This site sets a mixed chemical problem. Greasy strand residues sit beside a helix that offers lysines, asparagines and more greasy side chains, and a positively charged arginine waits in a nearby loop. A binder has to satisfy oil, charge and hydrogen bonds at once. The target is the large ribosomal subunit protein uL22 from the Microgenomates group, and the binder is an antibody Fv, a heavy-chain and a light-chain variable domain. The structures and the outcomes here are all computed predictions; no experiment has tested any of them.

Target, uL22: MEIIAKSTFIRPTPRKLRLVADQIRGLGVAQAEAILKNLNKQGAKPLLMVLKQGIGNAVNNFKLNKDNLRIKQLEIGEGPRMKRTRFVSRGRVHQIQKRLSHIKMVLEEGEKNGTKS

Starting antibody: VH: QVQLVQSGAEVKKPGASVKVSCRASGYNFEYYPISWVRQAPGQGLEWMGWIEPFLDESDYSQKLQGRVTMTTDTSTNTVYMELRTLQSDDTAVYYCARSNHYIQEVTGYYPESVWGQGTTVTVSS VL: DVVMTQSPLSLPVTLGQPASISCRSSQSVVDDFGYSELNWFQQGPGQSPRRLIYKVSNRDSGVPDRFSGSGSGTDFTLKISRVEAEDVGVYYCMQRYLTLSTFGGGTKVEIK

Backbone model:
Amino acid sequence: MEIIAKSTFIRPTPRKLRLVADQIRGLGVAQAEAILKNLNKQGAKPLLMVLKQGIGNAVNNFKLNKDNLRIKQLEIGEGPRMKRTRFVSRGRVHQIQKRLSHIKMVLEEGEKNGTKS
Amino acid sequence: QVQLVQSGAEVKKPGASVKVSCRASGYNFEYYPISWVRQAPGQGLEWMGWIEPFLDESDYSQKLQGRVTMTTDTSTNTVYMELRTLQSDDTAVYYCARSNHYIQEVTGYYPESVWGQGTTVTVSS
Amino acid sequence: DVVMTQSPLSLPVTLGQPASISCRSSQSVVDDFGYSELNWFQQGPGQSPRRLIYKVSNRDSGVPDRFSGSGSGTDFTLKISRVEAEDVGVYYCMQRYLTLSTFGGGTKVEIK
Repeated sequence: MEIIAKSTFIRPTPRKLRLVADQIRGLGVAQAEAILKNLNKQGAKPLLMVLKQGIGNAVNNFKLNKDNLRIKQLEIGEGPRMKRTRFVSRGRVHQIQKRLSHIKMVLEEGEKNGTKS
Repeated sequence: QVQLVQSGAEVKKPGASVKVSCRASGYNFEYYPISWVRQAPGQGLEWMGWIEPFLDESDYSQKLQGRVTMTTDTSTNTVYMELRTLQSDDTAVYYCARSNHYIQEVTGYYPESVWGQGTTVTVSS
Repeated sequence: DVVMTQSPLSLPVTLGQPASISCRSSQSVVDDFGYSELNWFQQGPGQSPRRLIYKVSNRDSGVPDRFSGSGSGTDFTLKISRVEAEDVGVYYCMQRYLTLSTFGGGTKVEIK
């Protein structure tokens, strides 16, 4: 069974998100969650949020076992650019362009890893 | 149960500021952004902006940019919306609403729509 | 900013008859996955708004089958197959694109 979680128009750039995504792709959700919680990178928080929402749906709505969930697919898409007004040092203001991102995460309940025999 | 409870009505003079609170309960506060929407008497809904508590990020409508600030207090699960330099056309009912910005699609789940009860702000000389 | 234009502004309807509300965006609001974050809200007199339809065509929990949404690109429609007395109120479309949202001007549905 696959659980899909998506988010669009996320602030960190695709490059920043992909760097973090590469560290958790394919992992079990507990390990991925631990990595993201302890990672001091801009991309860690948005990915953790999407992961937590996917886990919550899997466990609470579909009654799946968190310990058997893993990240089957994790894609970071490029979104459009958004112009922002930014305050810089010395009270100056100027426009910048910020690339937005999209996150698609697919969680899968794997084969049971801990047969009790 | 999921609830958003707003602070009470306010009467202000032009040029003043107002700060409206929105306290969330019954769900994990940091998982969902809060949007602010206002409605002037006899008028439609106007989106003001939103704040994301987990990332501490916000965006405001172009019309209100520079006059509005949204903040969170995660210890009390409360969002604040401050509107400065009030004018008479800022008279409105102000709503907070739970947003689903970060959950665009989750298999078999889409976050329930939750709105506060509204806060009337009257700006008169 | 994306501008949302609703029509009609006022929609008197006979009980049991269908109603149709149009919403048009000033530019495409399609994300990289091919979806539009286009929602429909209903507001009864003296009440907070409530969402009826999310992502163009998906009904929220507890919303009757008589409500349906459709559309793509820039043109979106909310339909009520058989209007009931409880459907009186103002209906709004809302889009979200580039972290910003905008509402349409609203459509007042009333029983004639």

Residues are counted straight along each chain, not by an antibody numbering scheme. Each mutant is compared with the running best, which at first is the starting antibody.

## Mutant 1: heavy-chain I103→Q

I103 sits in CDR-H3, the heavy chain's third binding loop. The starting antibody has no reliable modelled placement on the target, so its contacts are unknown. What happens when this greasy side chain becomes a polar amide?

Result: The mutant ranks worse, and the running best stays as it was. Q103 has no trustworthy placement either, so contacts cannot explain the outcome. One possibility is that glutamine gives up useful greasy surface.

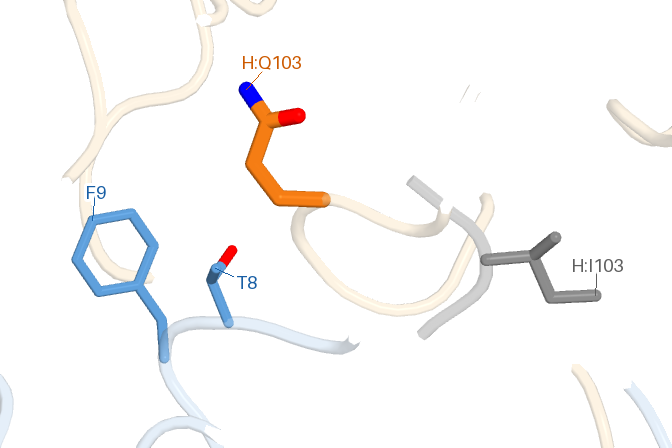
Heavy-chain I103→Q near target T8 and F9, with the old side chain gray, the new one orange and the target's residues blue; the old binder is laid onto the new pose. Throughout, dashed lines are the polar contacts of just the one model drawn; the discussion ignores those that don't recur across predictions.

## Mutant 2: heavy-chain Y32→H with light-chain L98→I

Y32 lies in CDR-H1 and L98 in CDR-L3. Their earlier contacts are still unknown. Does a smaller, more polar ring in one loop, plus a reshaped greasy side chain in the other, help?

Result: The pair ranks better, and both mutations are carried forward. Light-chain I98 now rests against target F9 and P80, a plausible match of greasy surfaces, while heavy-chain H32 makes no lasting contact. Since the two arrive together, neither can claim the gain.

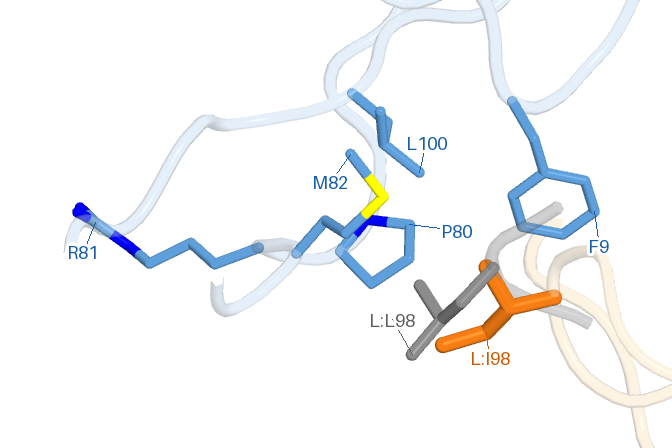
Light-chain L98→I, with target F9, P80, R81, M82 and L100.

## Mutant 3: heavy-chain E57→M

In CDR-H2, E57 lies along target R11 and forms a salt bridge with it. Can methionine, similar in length but uncharged, do the same job?

Result: The mutation is expected to hurt, so E57 stays. M57 still lies against R11, but the salt bridge is gone. Losing the negative charge opposite an arginine is the likely reason.

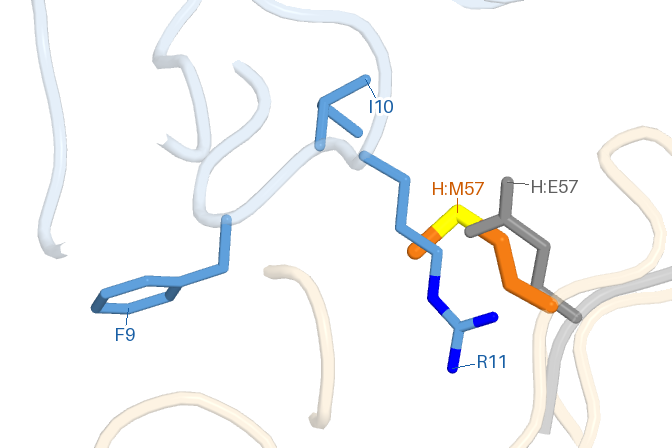
Heavy-chain E57→M, with target F9, I10 and R11.

## Mutant 4: heavy-chain Y109→K

Y109, in CDR-H3, lightly touches target N57 and N61 on the helix. Would a flexible, positively charged lysine serve better there than an aromatic ring?

Result: By the score, the mutant is inferior, and Y109 is kept. K109 touches the same two asparagines, and heavy-chain Q104 even gains packing on M49 and a hydrogen bond to Q53. The contacts therefore don't account for the loss; an added positive charge facing a lysine- and arginine-rich protein may.

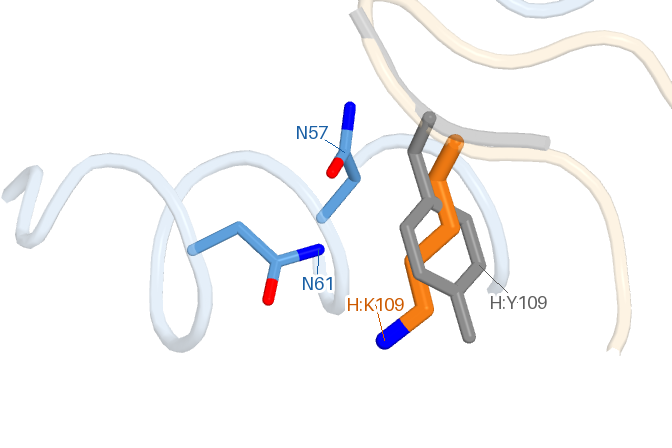
Heavy-chain Y109→K, with target N57 and N61.

## Mutant 5: heavy-chain F54→Y

F54, in CDR-H2, packs against target K45, L48 and M49, and its backbone hydrogen-bonds to K45. Tyrosine keeps the ring and adds a hydroxyl. Does that matter?

Result: Predicted binding is essentially unchanged, and the running best keeps F54. Y54 packs only on K45, and heavy-chain Y31 loses its contact with Q53. The polar hydroxyl may suit L48 and M49 poorly, though any cost is too small to show here.

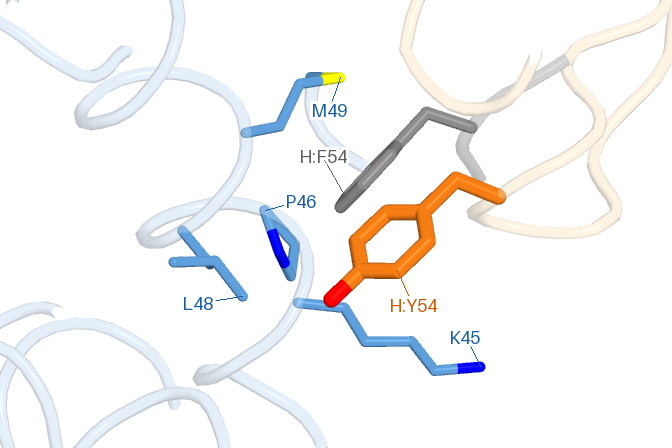
Heavy-chain F54→Y, with target K45, P46, L48 and M49.

## Mutant 6: heavy-chain E105→Q

E105, in CDR-H3, packs on target K6, and the two residues' backbones share a hydrogen bond. Glutamine has nearly the same shape but no charge. Is shape enough?

Result: The mutation is predicted to be harmful, and E105 remains. Q105 still packs on K6, but the backbone hydrogen bond is no longer seen. Elsewhere, heavy-chain D59 gains a salt bridge with R84, while Y31 loses Q53. Removing a negative charge beside a lysine is a reasonable explanation.

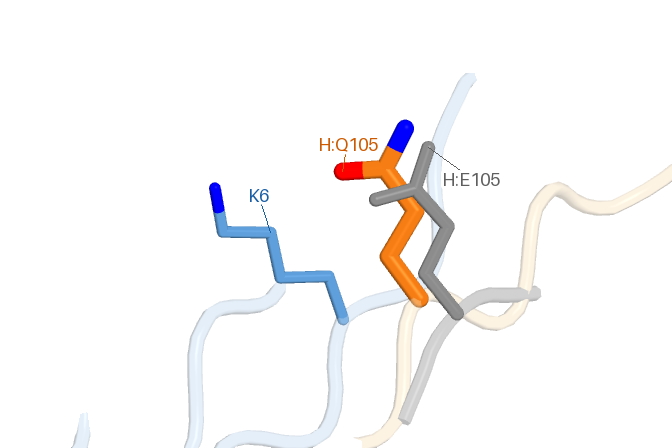
Heavy-chain E105→Q, with target K6.

## Mutant 7: heavy-chain E105→Q with T107→M

E105 makes the K6 contacts just described. Nearby in CDR-H3, T107 packs on target I3, pairs backbone to backbone with I4, hydrogen-bonds through its side chain to I4's backbone, and uses its own backbone to reach N57. What if T107 becomes methionine at the same time?

Result: The double mutant ranks far worse, and neither mutation is kept. The model no longer places either residue reliably. Methionine cannot replace the threonine side chain's hydrogen bond, which may contribute. The drop is larger than for E105→Q alone, but T107→M is not tested by itself.

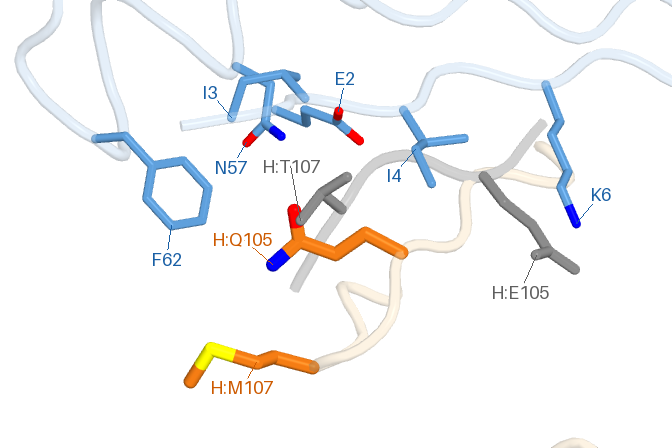
Heavy-chain E105→Q and T107→M, with target E2, I3, I4, K6, N57 and F62; the mutant is laid onto the earlier design's pose.

## Mutant 8: light-chain I98→F

I98, in CDR-L3, packs on target F9 and P80. Does a large aromatic ring make more of this greasy patch?

Result: Predicted binding is greatly reduced, and I98 stays. The mutant has no dependable placement, so there are no new contacts to compare. Phenylalanine's extra bulk may simply not fit.

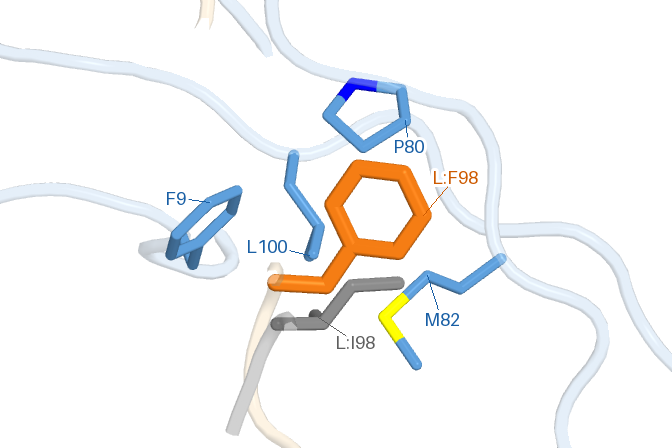
Light-chain I98→F, with target F9, P80, M82 and L100.

## Mutant 9: light-chain I98→G

The same I98, still resting on target F9 and P80, now loses its side chain altogether. Does the interface miss it?

Result: The mutant is superior by the score, and G98 joins the running best. G98 only grazes F9, M82 and L100. Around it, light-chain D31 packs on F9, F33 shifts from T8 to G77, and R96 hydrogen-bonds to T8, while D32 loses its hydrogen bond to H102. Less bulk at 98 may let the neighboring residues settle better.

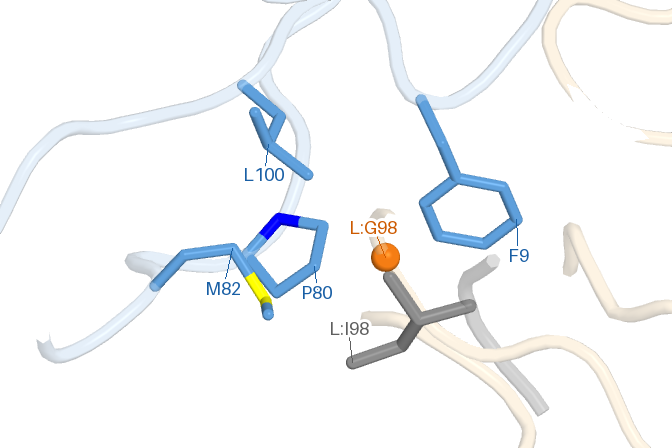
Light-chain I98→G, with target F9, P80, M82 and L100.

## Mutant 10: heavy-chain Y102→L

Y102, in CDR-H3, packs on target I10. Is an aromatic ring the best partner for isoleucine, or does a smaller, purely greasy side chain do as well?

Result: This mutation is expected to help, and L102 is carried forward. It packs on I10 just as Y102 did, while light-chain Y97 loses its contact with F9. The contact list shows no clear gain; leucine's fully nonpolar character may suit I10 better.

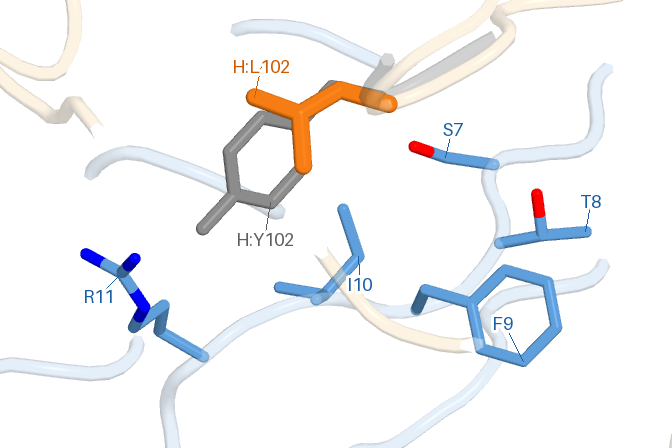
Heavy-chain Y102→L, with target S7, T8, F9, I10 and R11.

## Mutant 11: heavy-chain H32→Y with Q104→L

H32 makes no lasting contact with the target. Q104, in CDR-H3, packs on target M49 and Q53. What follows from restoring tyrosine at 32 and making 104 greasy?

Result: The pair ranks worse, and both mutations are dropped. Y32 brushes Q53, and L104 packs on S7 as well as M49 and Q53, so extra contacts do not bring a better ranking. Leucine's inability to hydrogen-bond beside polar S7 and Q53 may count against it, but the two effects are not separated.

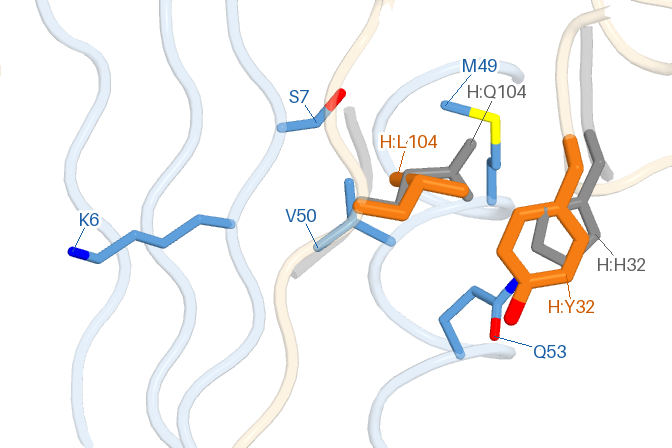
Heavy-chain Q104→L and H32→Y, with target K6, S7, M49, V50 and Q53.

## Mutant 12: heavy-chain F54→Y

This mutation returns in the updated running best, where F54 packs on target K45, L48 and M49. Does the new background change the answer?

Result: This time the mutant ranks worse, and F54 stays. Y54 packs on K45 and M49 and has a backbone hydrogen bond to K45, and heavy-chain Y31 gains a hydrogen bond to K52. Contact with L48 is again missing, consistent with a hydroxyl being a poor match for that greasy spot.

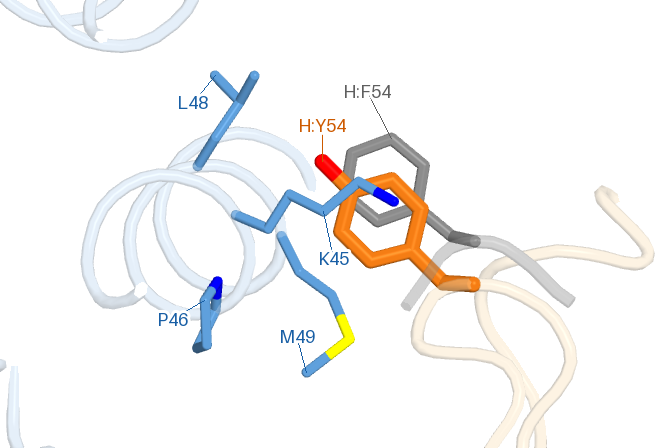
Heavy-chain F54→Y, with target K45, P46, L48 and M49.

## Mutant 13: heavy-chain I103→Q with Y110→H

I103 now has a visible role, lightly touching target K6, S7 and T8. Y110, also in CDR-H3, makes no lasting contact. Can both become more polar without cost?

Result: Predicted binding is reduced, and neither mutation is kept. Q103 pairs with K6 through the backbone, replacing the pairing E105 had, and E105 packs on I4 instead. H110 still touches nothing steadily. L102 leaves I10 for Q53, Q104 loses Q53, and light-chain Y97 gains F9. Trading a greasy partner for a polar one at L102 may be part of the cost.

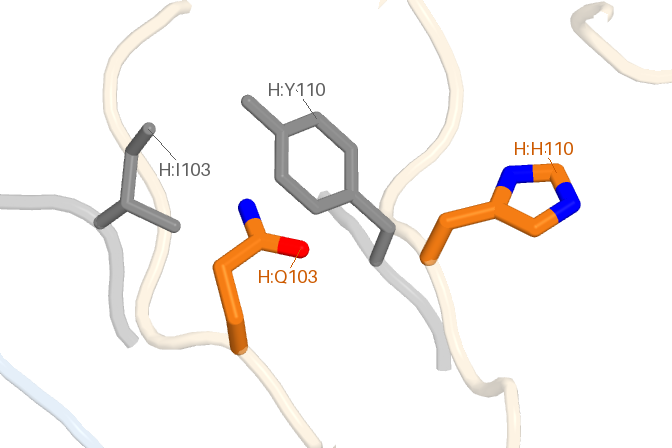
Heavy-chain I103→Q and Y110→H, with the old binder laid onto the new pose; no target residue is close enough to be drawn.

## Mutant 14: heavy-chain E57→M with Q104→L

E57 packs on target R11 and forms a salt bridge with it; Q104 packs on M49 and Q53. What if both polar side chains turn greasy together?

Result: The double mutant ranks far worse, and the running best is unchanged. M57 still packs on R11 and L104 on V50 and Q53, while E105 gains a salt bridge with K6. But R11 loses its salt bridges with both E57 and D59 and its hydrogen bond from S58's backbone, and L102 loses I10. Lost charge pairing at R11 is the likeliest factor, though the pair's shares cannot be divided.

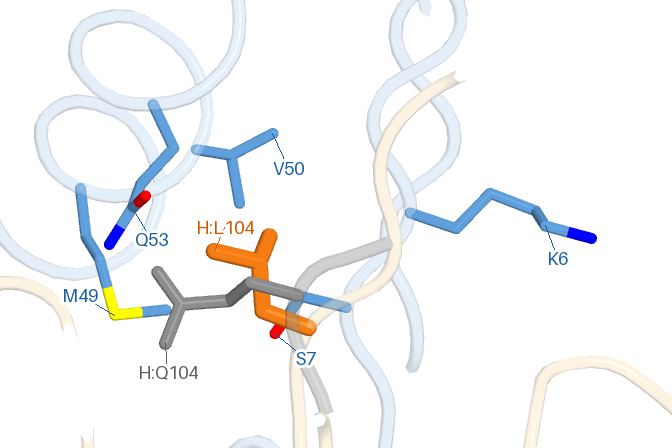
Heavy-chain Q104→L, with target K6, S7, M49, V50 and Q53.

## The overall best

The best design carries heavy-chain Y32→H and Y102→L, and light-chain L98→G, reached by way of isoleucine. It ranks far better than the starting antibody, and its modelled interface earns moderate confidence.

Final antibody: VH: QVQLVQSGAEVKKPGASVKVSCRASGYNFEYHPISWVRQAPGQGLEWMGWIEPFLDESDYSQKLQGRVTMTTDTSTNTVYMELRTLQSDDTAVYYCARSNHLIQEVTGYYPESVWGQGTTVTVSS VL: DVVMTQSPLSLPVTLGQPASISCRSSQSVVDDFGYSELNWFQQGPGQSPRRLIYKVSNRDSGVPDRFSGSGSGTDFTLKISRVEAEDVGVYYCMQRYGTLSTFGGGTKVEIK

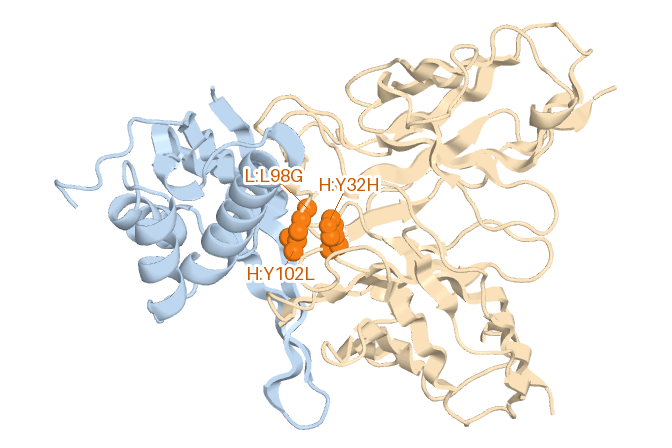
The whole final complex, with the target pale blue, the binder pale orange and the side chains that differ from the start shown as orange spheres.

## What this target wants from a binder

The predictions favor negative charge facing target R11. Heavy-chain E57 and D59 both form salt bridges there, and losing E57's charge hurts even alone. They also favor keeping glutamate at heavy-chain 105, beside K6.

Against K45, L48 and M49, heavy-chain 54 favors phenylalanine; tyrosine ranges from neutral to worse. Facing I10, leucine at 102 outranks tyrosine. At 103, isoleucine is favored over glutamine, which loses both alone and in a pair. At 109, tyrosine is favored over lysine.

Heavy-chain T107 makes a dense set of hydrogen bonds with I4 and N57, so keeping it looks prudent, though it is tested only alongside E105→Q. Q104 likewise looks better left polar, but leucine there appears only in pairs. The value of histidine at 32 remains unresolved.

On the light chain, position 98 favors very little bulk: glycine outranks isoleucine, and phenylalanine does badly. Its neighbors do the touching, with D31 and R96 on F9 and Y97 on P80.

What to avoid, then, is removing acids near R11 and K6, adding bulk at light-chain 98, and assuming that more contacts mean a better binder.